Substitutions in a minibinder against an NTF2-related export protein

Target, an NTF2-related export protein from the melanogaster group: MNSELKRKVESCAHTAEDFARLYYASIDNRRQQVGRLYLENATLSWNGNGACGREVIERHFLDLPPSRHYNTTLDAQPIFDPAVGSMITYIILAGGNVQFGDDRRRNFQQTFIVTAVNDKWKIASDCYRLQD

Starting minibinder, 75 residues: SKEYEERKKLIERFYDRQYKTLEDAAKEMEELAKKGGKFSKKGYAETRQLFKRIKQQLEQNKKAMLEALREKFKN

Folding the sequences together gives this model.
């Protein structure tokens, strides 16, 4: 692995940690603002239920019960694909457990594709699954 | 050797878990591409294709890690 690749991989891991921290704080504590983390034409799959576009995604989350996420696993990789061109794009696989309302804690897995726009990371695609 | 087999299993478990997560996500994107309207159909289809390419990248990385391990224990 060359020095430039090492730097990109290390930067990806650091960025993913910061992004996940921001995301789960937003969805749990500042949910009305979570839409700002998504691209205008982002796609969401939430337990197989689709929402396309920032406004639809924001409405979807506002209709969910209050949540508390405990993010315990995090993997991320830079995407080196000609289809993404010169845009910096990462895939982030986050997991852990979550409690919605007063329900029991459940395991979740969430897969993000994020891209850099004007020095901010925005979600292009989000796949959220409850797994137990 | 015993150490080699143990390390091999750790690498395999690490990548297989990520591969399964991406495989499940790609399947969901495929199902949503079938159901959605014009705008959502294109977005989910592109995302599904991207997930499939990332799965291929993970498989290549797994092979490289296993080959490096094999070379390390040759000597």

The site lay mainly on the target's β-strands, where nonpolar Ile91, Leu93, Ile113 and Cys127 were accompanied by polar groups and by charged Asp75, Asp81 and Arg129. The binder covered it with two helices and their connecting loop. All structures and changes in binding described here were computed, and none was checked by experiment.

Round 1. M29H replaced a first-helix methionine that rested on target Cys127. The variant ranked far lower than the start and was dropped. It could not be docked reliably, perhaps because histidine, in this setting, did not make up for methionine's flexible packing.

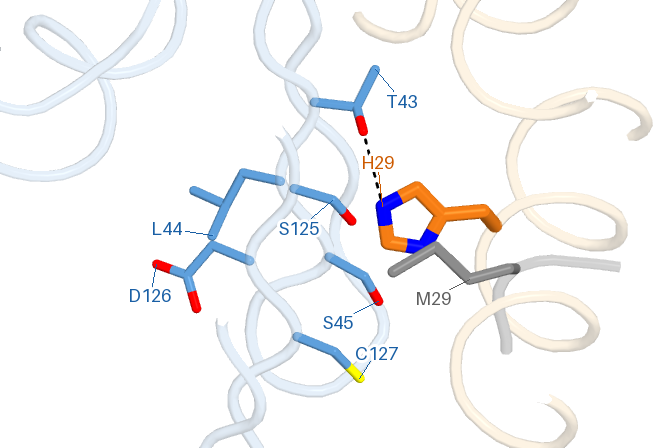
M29H beside target Thr43, Ser125 and Cys127, with the old side chain gray, the new one orange and target residues blue. In every panel, a dashed line is a polar contact in that particular model; only those that persist from model to model count as bonds in the text.

Round 2. T21Y changed a first-helix threonine touching target Leu93 and Gln109, and I54K a second-helix isoleucine touching target Ile79 and Ile91. The pair was predicted to be strongly deleterious. No dependable pose emerged; tyrosine's bulk or lysine's charge among nonpolar residues could have been responsible.

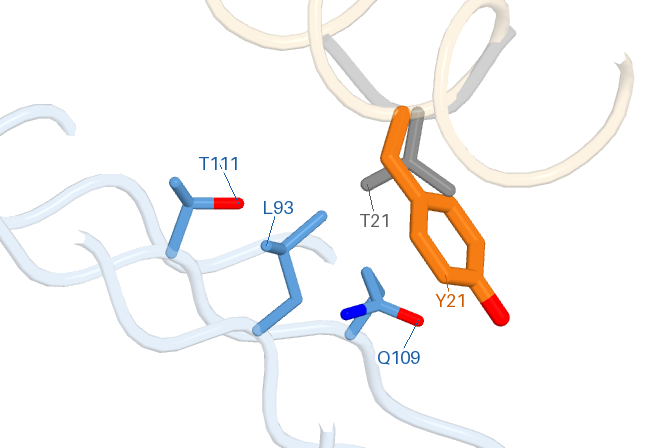
T21Y laid onto the earlier pose, with target Leu93, Gln109 and Thr111.

Round 3. Q18T and M29R altered first-helix residues lying against target Asp75 and Cys127, respectively. Computed binding went down sharply. The binder's placement was uncertain, so neither substitution could be singled out.

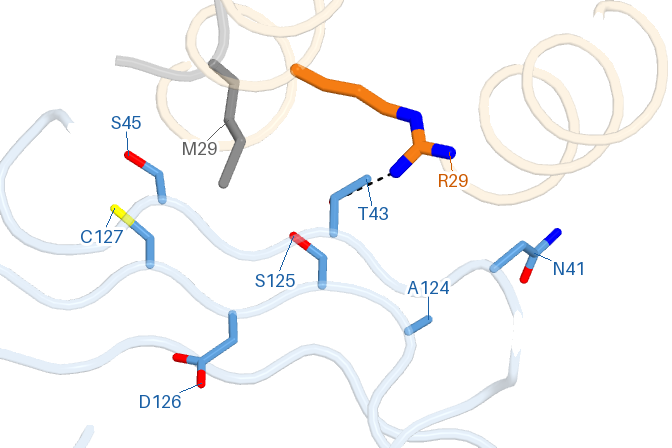
M29R near target Thr43, Ser45, Ser125 and Cys127.

Round 4. L32E replaced a leucine on target Ser45 and Gly50, while Y44R replaced a tyrosine that touched target Thr43 and hydrogen-bonded to the Leu44 and Ala51 backbone. The design ranked much lower. It had no convincing pose, possibly because these uncharged surfaces offered little to the new charges.

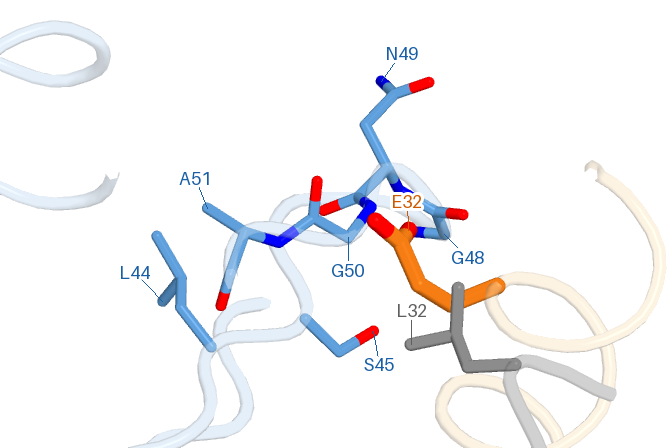
L32E superimposed on the earlier pose, near target Ser45, Asn49 and Gly50.

Round 5. Y44L alone changed that second-helix tyrosine, with its bonds to the target backbone. It was expected to hurt greatly. Docking was again unreliable, suggesting that the starting design depended on the ring or its hydroxyl.

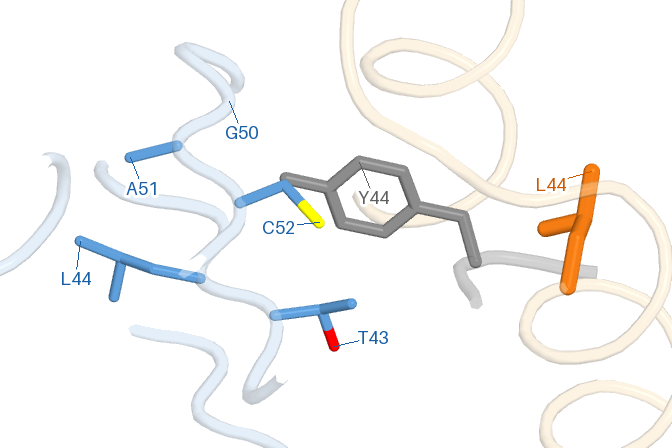
Y44L laid onto the earlier pose, with target Thr43, Leu44 and Ala51.

Round 6. T21R and M29H changed the threonine on target Leu93 and Gln109 and the methionine on target Cys127. The pair ranked higher and became the current lead. In a shifted pose, binder Arg21 kept threonine's packing and hydrogen-bonded to target Thr111 and the Ala94 and Gln110 backbone. Binder His29 bonded to target Thr43 and Ser125, and binder Tyr15 to target Gln77. Since M29H alone had fared badly, arginine made the difference, probably by anchoring a pose that suited histidine.

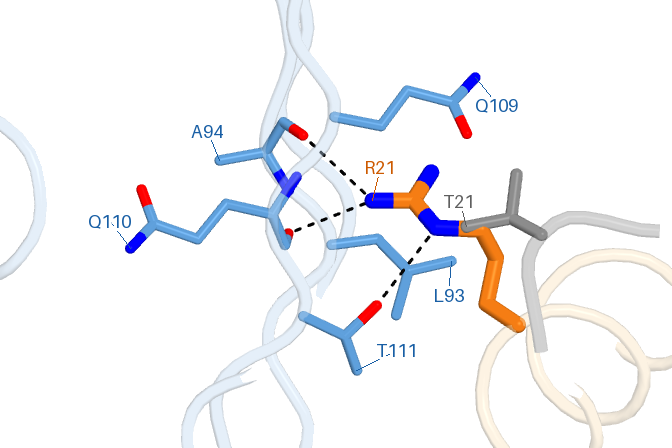
T21R with target Leu93, Ala94, Gln109, Gln110 and Thr111.

Round 7. In the second helix, E46S changed a glutamate grazing target Asn41, and L58H a leucine against target Gln77 and Ile79. Computed binding fell below the current lead's. The new residues hydrogen-bonded to Asn41 and Gln77, respectively, but binder Tyr15 lost its Gln77 bond. The added bonds apparently did not repay the contacts given up.

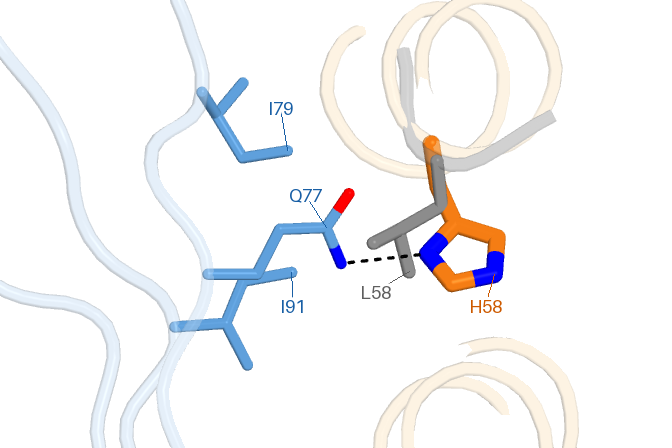
L58H beside target Gln77, Ile79 and Ile91.

Round 8. L32I altered the leucine on target Ser45, Asn49 and Gly50, and K38G a loop lysine whose backbone bonded to that of target Cys52. The pair was predicted to be neutral and was not kept. Isoleucine packed similarly, while glycine lost the bond, which therefore seemed dispensable here.

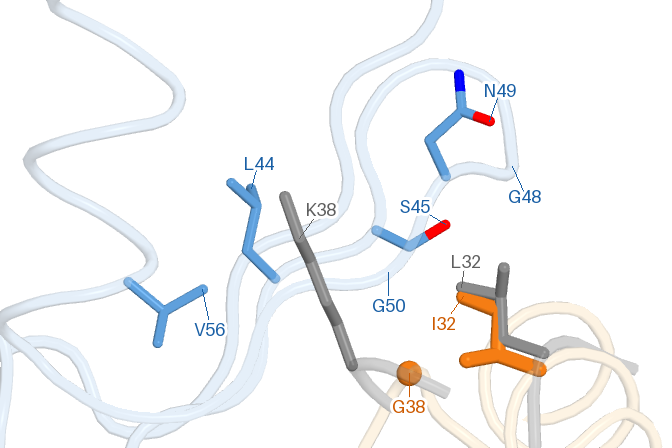
L32I and K38G with target Ser45, Gly48, Gly50 and Val56.

Round 9. R21V removed the arginine bonded to target Ala94, Gln110 and Thr111, and L32Q the leucine on target Ser45, Asn49 and Gly50. The variant ranked far lower. No trustworthy pose remained; valine could not reproduce arginine's bonds, though glutamine's polarity may also have contributed.

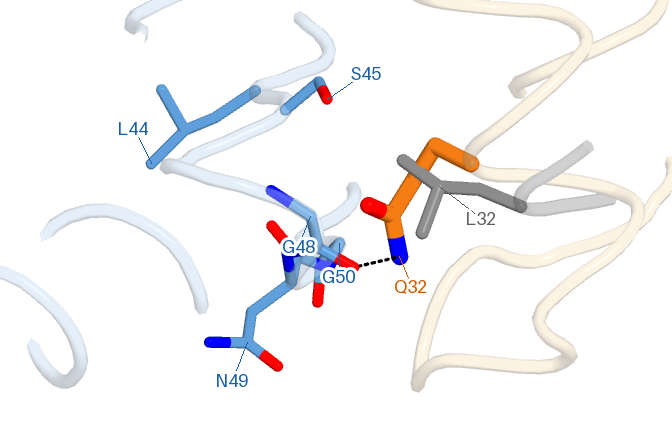
L32Q near target Ser45, Asn49 and Gly50.

Round 10. G43P changed a second-helix glycine just reaching target Thr43 and Cys52, and E46F the glutamate near target Asn41. Computed binding dropped steeply. Proline packed against Cys52 and phenylalanine made only glancing contact. The contacts explained little, but proline may have strained the helix.

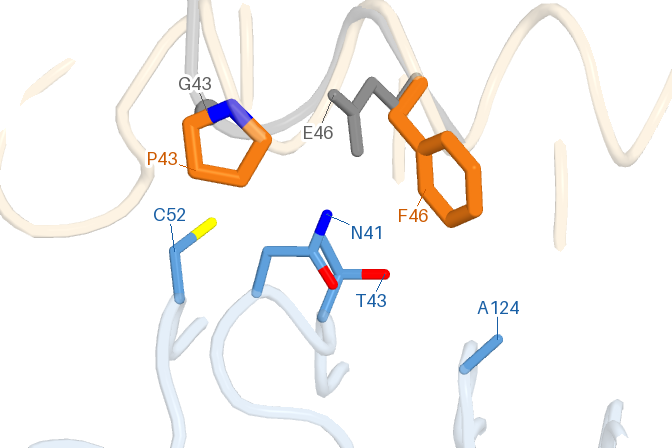
G43P and E46F with target Asn41, Thr43, Cys52 and Ala124.

Round 11. E28Q replaced a first-helix glutamate that bonded to target Ser45 and formed a salt bridge with Arg129; H29T replaced the histidine bonded to target Thr43 and Ser125. Together they were predicted to be highly deleterious. Glutamine kept the Ser45 bond without the bridge, and threonine made no lasting contact. Either loss could have mattered.

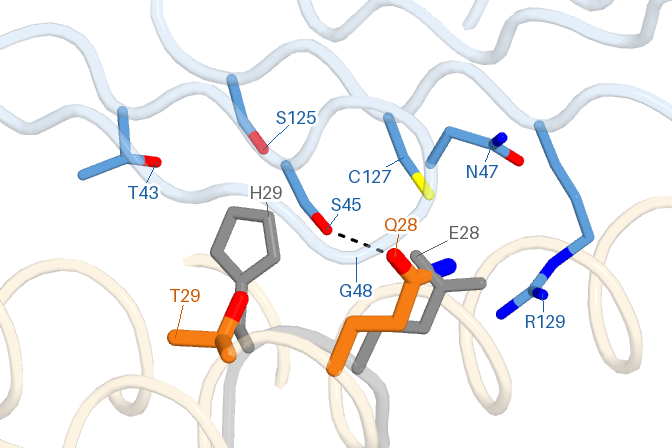
E28Q and H29T with target Thr43, Ser45, Ser125 and Arg129.

Round 12. R17K exchanged a first-helix arginine salt-bridged to target Asp75. The design ranked lower. Lysine retained the bridge, so the contacts did not explain the preference for arginine.

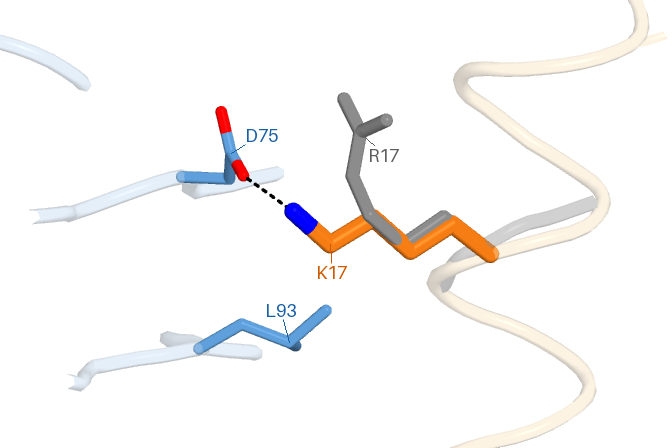
R17K beside target Asp75 and Leu93.

Round 13. K38A changed the lysine sharing a backbone bond with target Cys52, and L58M the leucine on target Gln77 and Ile79. The substitutions were expected to hurt. Alanine lost the backbone bond, methionine traded Ile79 for target Ile91, and binder Tyr15 lost its Gln77 bond. With rounds 7 and 8, this suggested that binder position 58 preferred leucine, without isolating it.

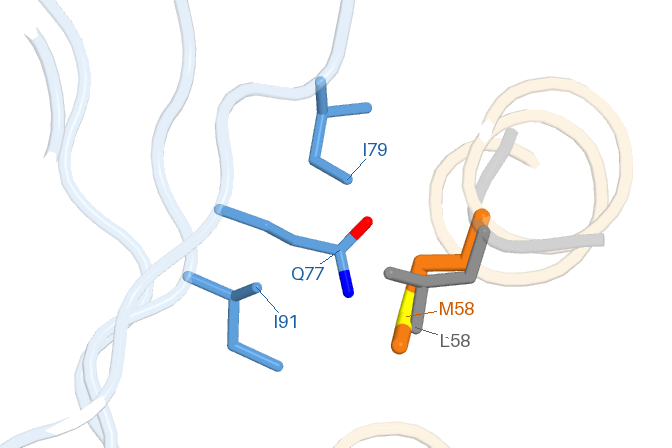
L58M with target Gln77, Ile79 and Ile91.

Round 14. Q18M replaced a glutamine now lying on target Gln77 and Leu93, and E28D shortened the glutamate engaging target Ser45 and Arg129. Computed binding went up greatly, making this the current lead. Methionine added contact with target Ile91, aspartate kept the Arg129 bridge and touched target Cys127, and binder Asp24 also paired with Arg129. Better nonpolar packing, better charge pairing or both could account for the gain.

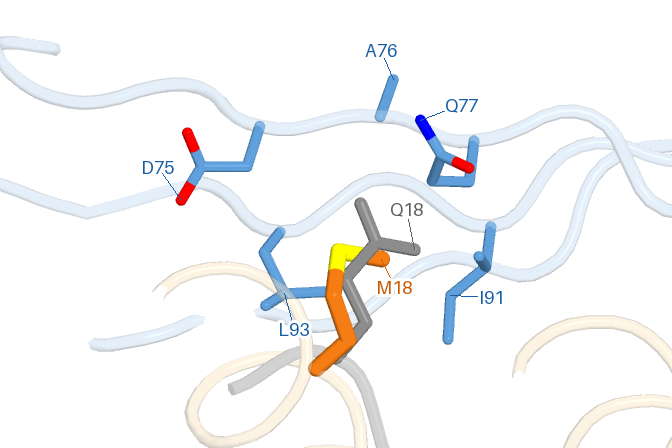
Q18M among target Asp75, Gln77, Ile91 and Leu93.

Round 15. In the first helix, Y15L changed the tyrosine bonded to target Gln77, and D28P the aspartate on target Cys127 and Arg129. The pair ranked much lower. Leucine touched Gln77 without bonding, proline lay on target Ser45, and binder positions 24 and 28 lost their Arg129 bridges. Proline may also have disrupted the helix.

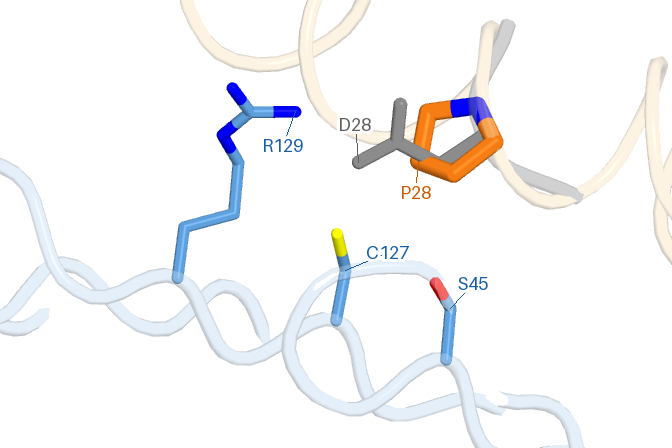
D28P near target Ser45, Cys127 and Arg129.

Round 16. S40Y altered a loop serine brushing target Cys52, and E71F a second-helix glutamate brushing target Met1. Computed binding was essentially unchanged, and the current lead stayed. Tyrosine covered target Gly50, Ala51 and Cys52, while phenylalanine found no stable partner. Hydrogen bonds lost by binder His29 and Tyr44 may have offset the added packing.

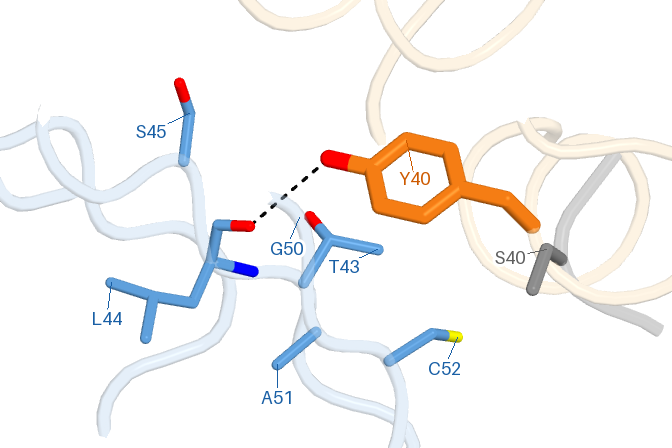
S40Y beside target Gly50, Ala51 and Cys52.

Round 17. R21Q replaced the arginine bonded to the backbone of target Ala94 and Gln110, and A25V a first-helix alanine on target Cys127. This was predicted to be deleterious. Valine added contact with target Thr111, but glutamine touched only target Leu93, and binder Asp24 parted from target Arg129. The lost polar contacts probably outweighed the new packing.

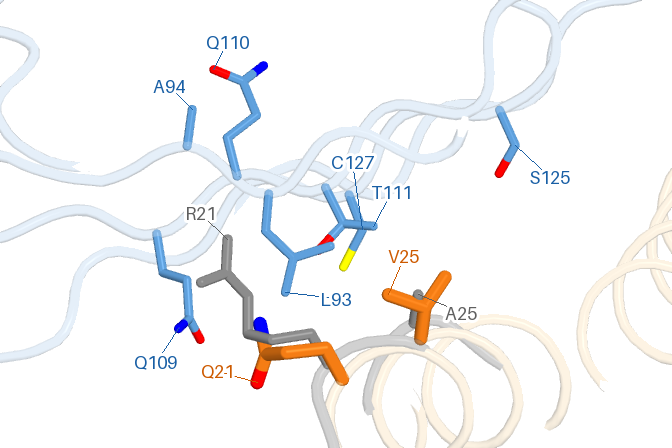
R21Q and A25V with target Leu93, Ala94, Gln110, Thr111 and Cys127.

Round 18. I54V trimmed the second-helix isoleucine lying on target Ile79 and Ile113. The variant ranked higher and was kept. Valine held those contacts and added target Ile91. The binder's loop regained contacts with target Cys52 and Thr43, although binder Tyr44 lost its bond to target Leu44. The smaller side chain may have let the helix seat better.

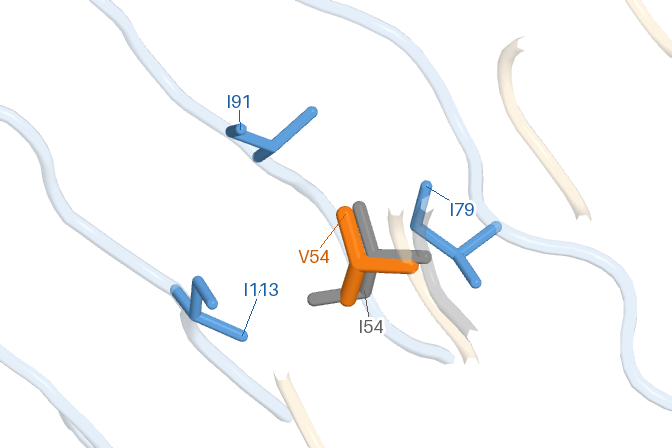
I54V among target Ile79, Ile91 and Ile113.

The best design carried Q18M, T21R, E28D, M29H and I54V. It ranked far higher than the start, and its interface was predicted with confidence.

Final sequence: SKEYEERKKLIERFYDRMYKRLEDAAKDHEELAKKGGKFSKKGYAETRQLFKRVKQQLEQNKKAMLEALREKFKN

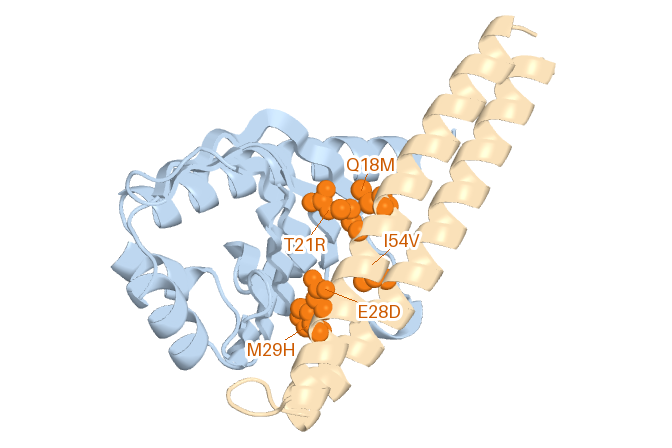
The final complex, with the target pale blue, the binder pale orange and the substituted side chains as orange spheres.

The predictions favored nonpolar binder side chains over target Ile79, Ile91, Leu93 and Ile113, supplied by Met18, Leu22, Leu50, Phe51, Val54 and Leu58. Fit seemed to matter more than bulk, since valine outranked isoleucine at 54. At binder position 32, leucine or isoleucine suited the surface around target Ser45 and Gly50.

Around that packing, they favored well-matched polar groups. Binder Arg21 reached the target backbone, and binder His29, tolerated alongside that arginine, bonded to target Thr43 and Ser125. Binder Arg17 paired with target Asp75, binder Tyr15 with target Gln77, and binder Asp24 and Asp28 with target Arg129.

They disfavored proline in the helices, shorter replacements for binder Arg17 or Arg21, charge at binder positions 32 and 54, and loss of binder Tyr44 from the starting design. Most of these substitutions were tested in pairs, so their individual effects remained inferences.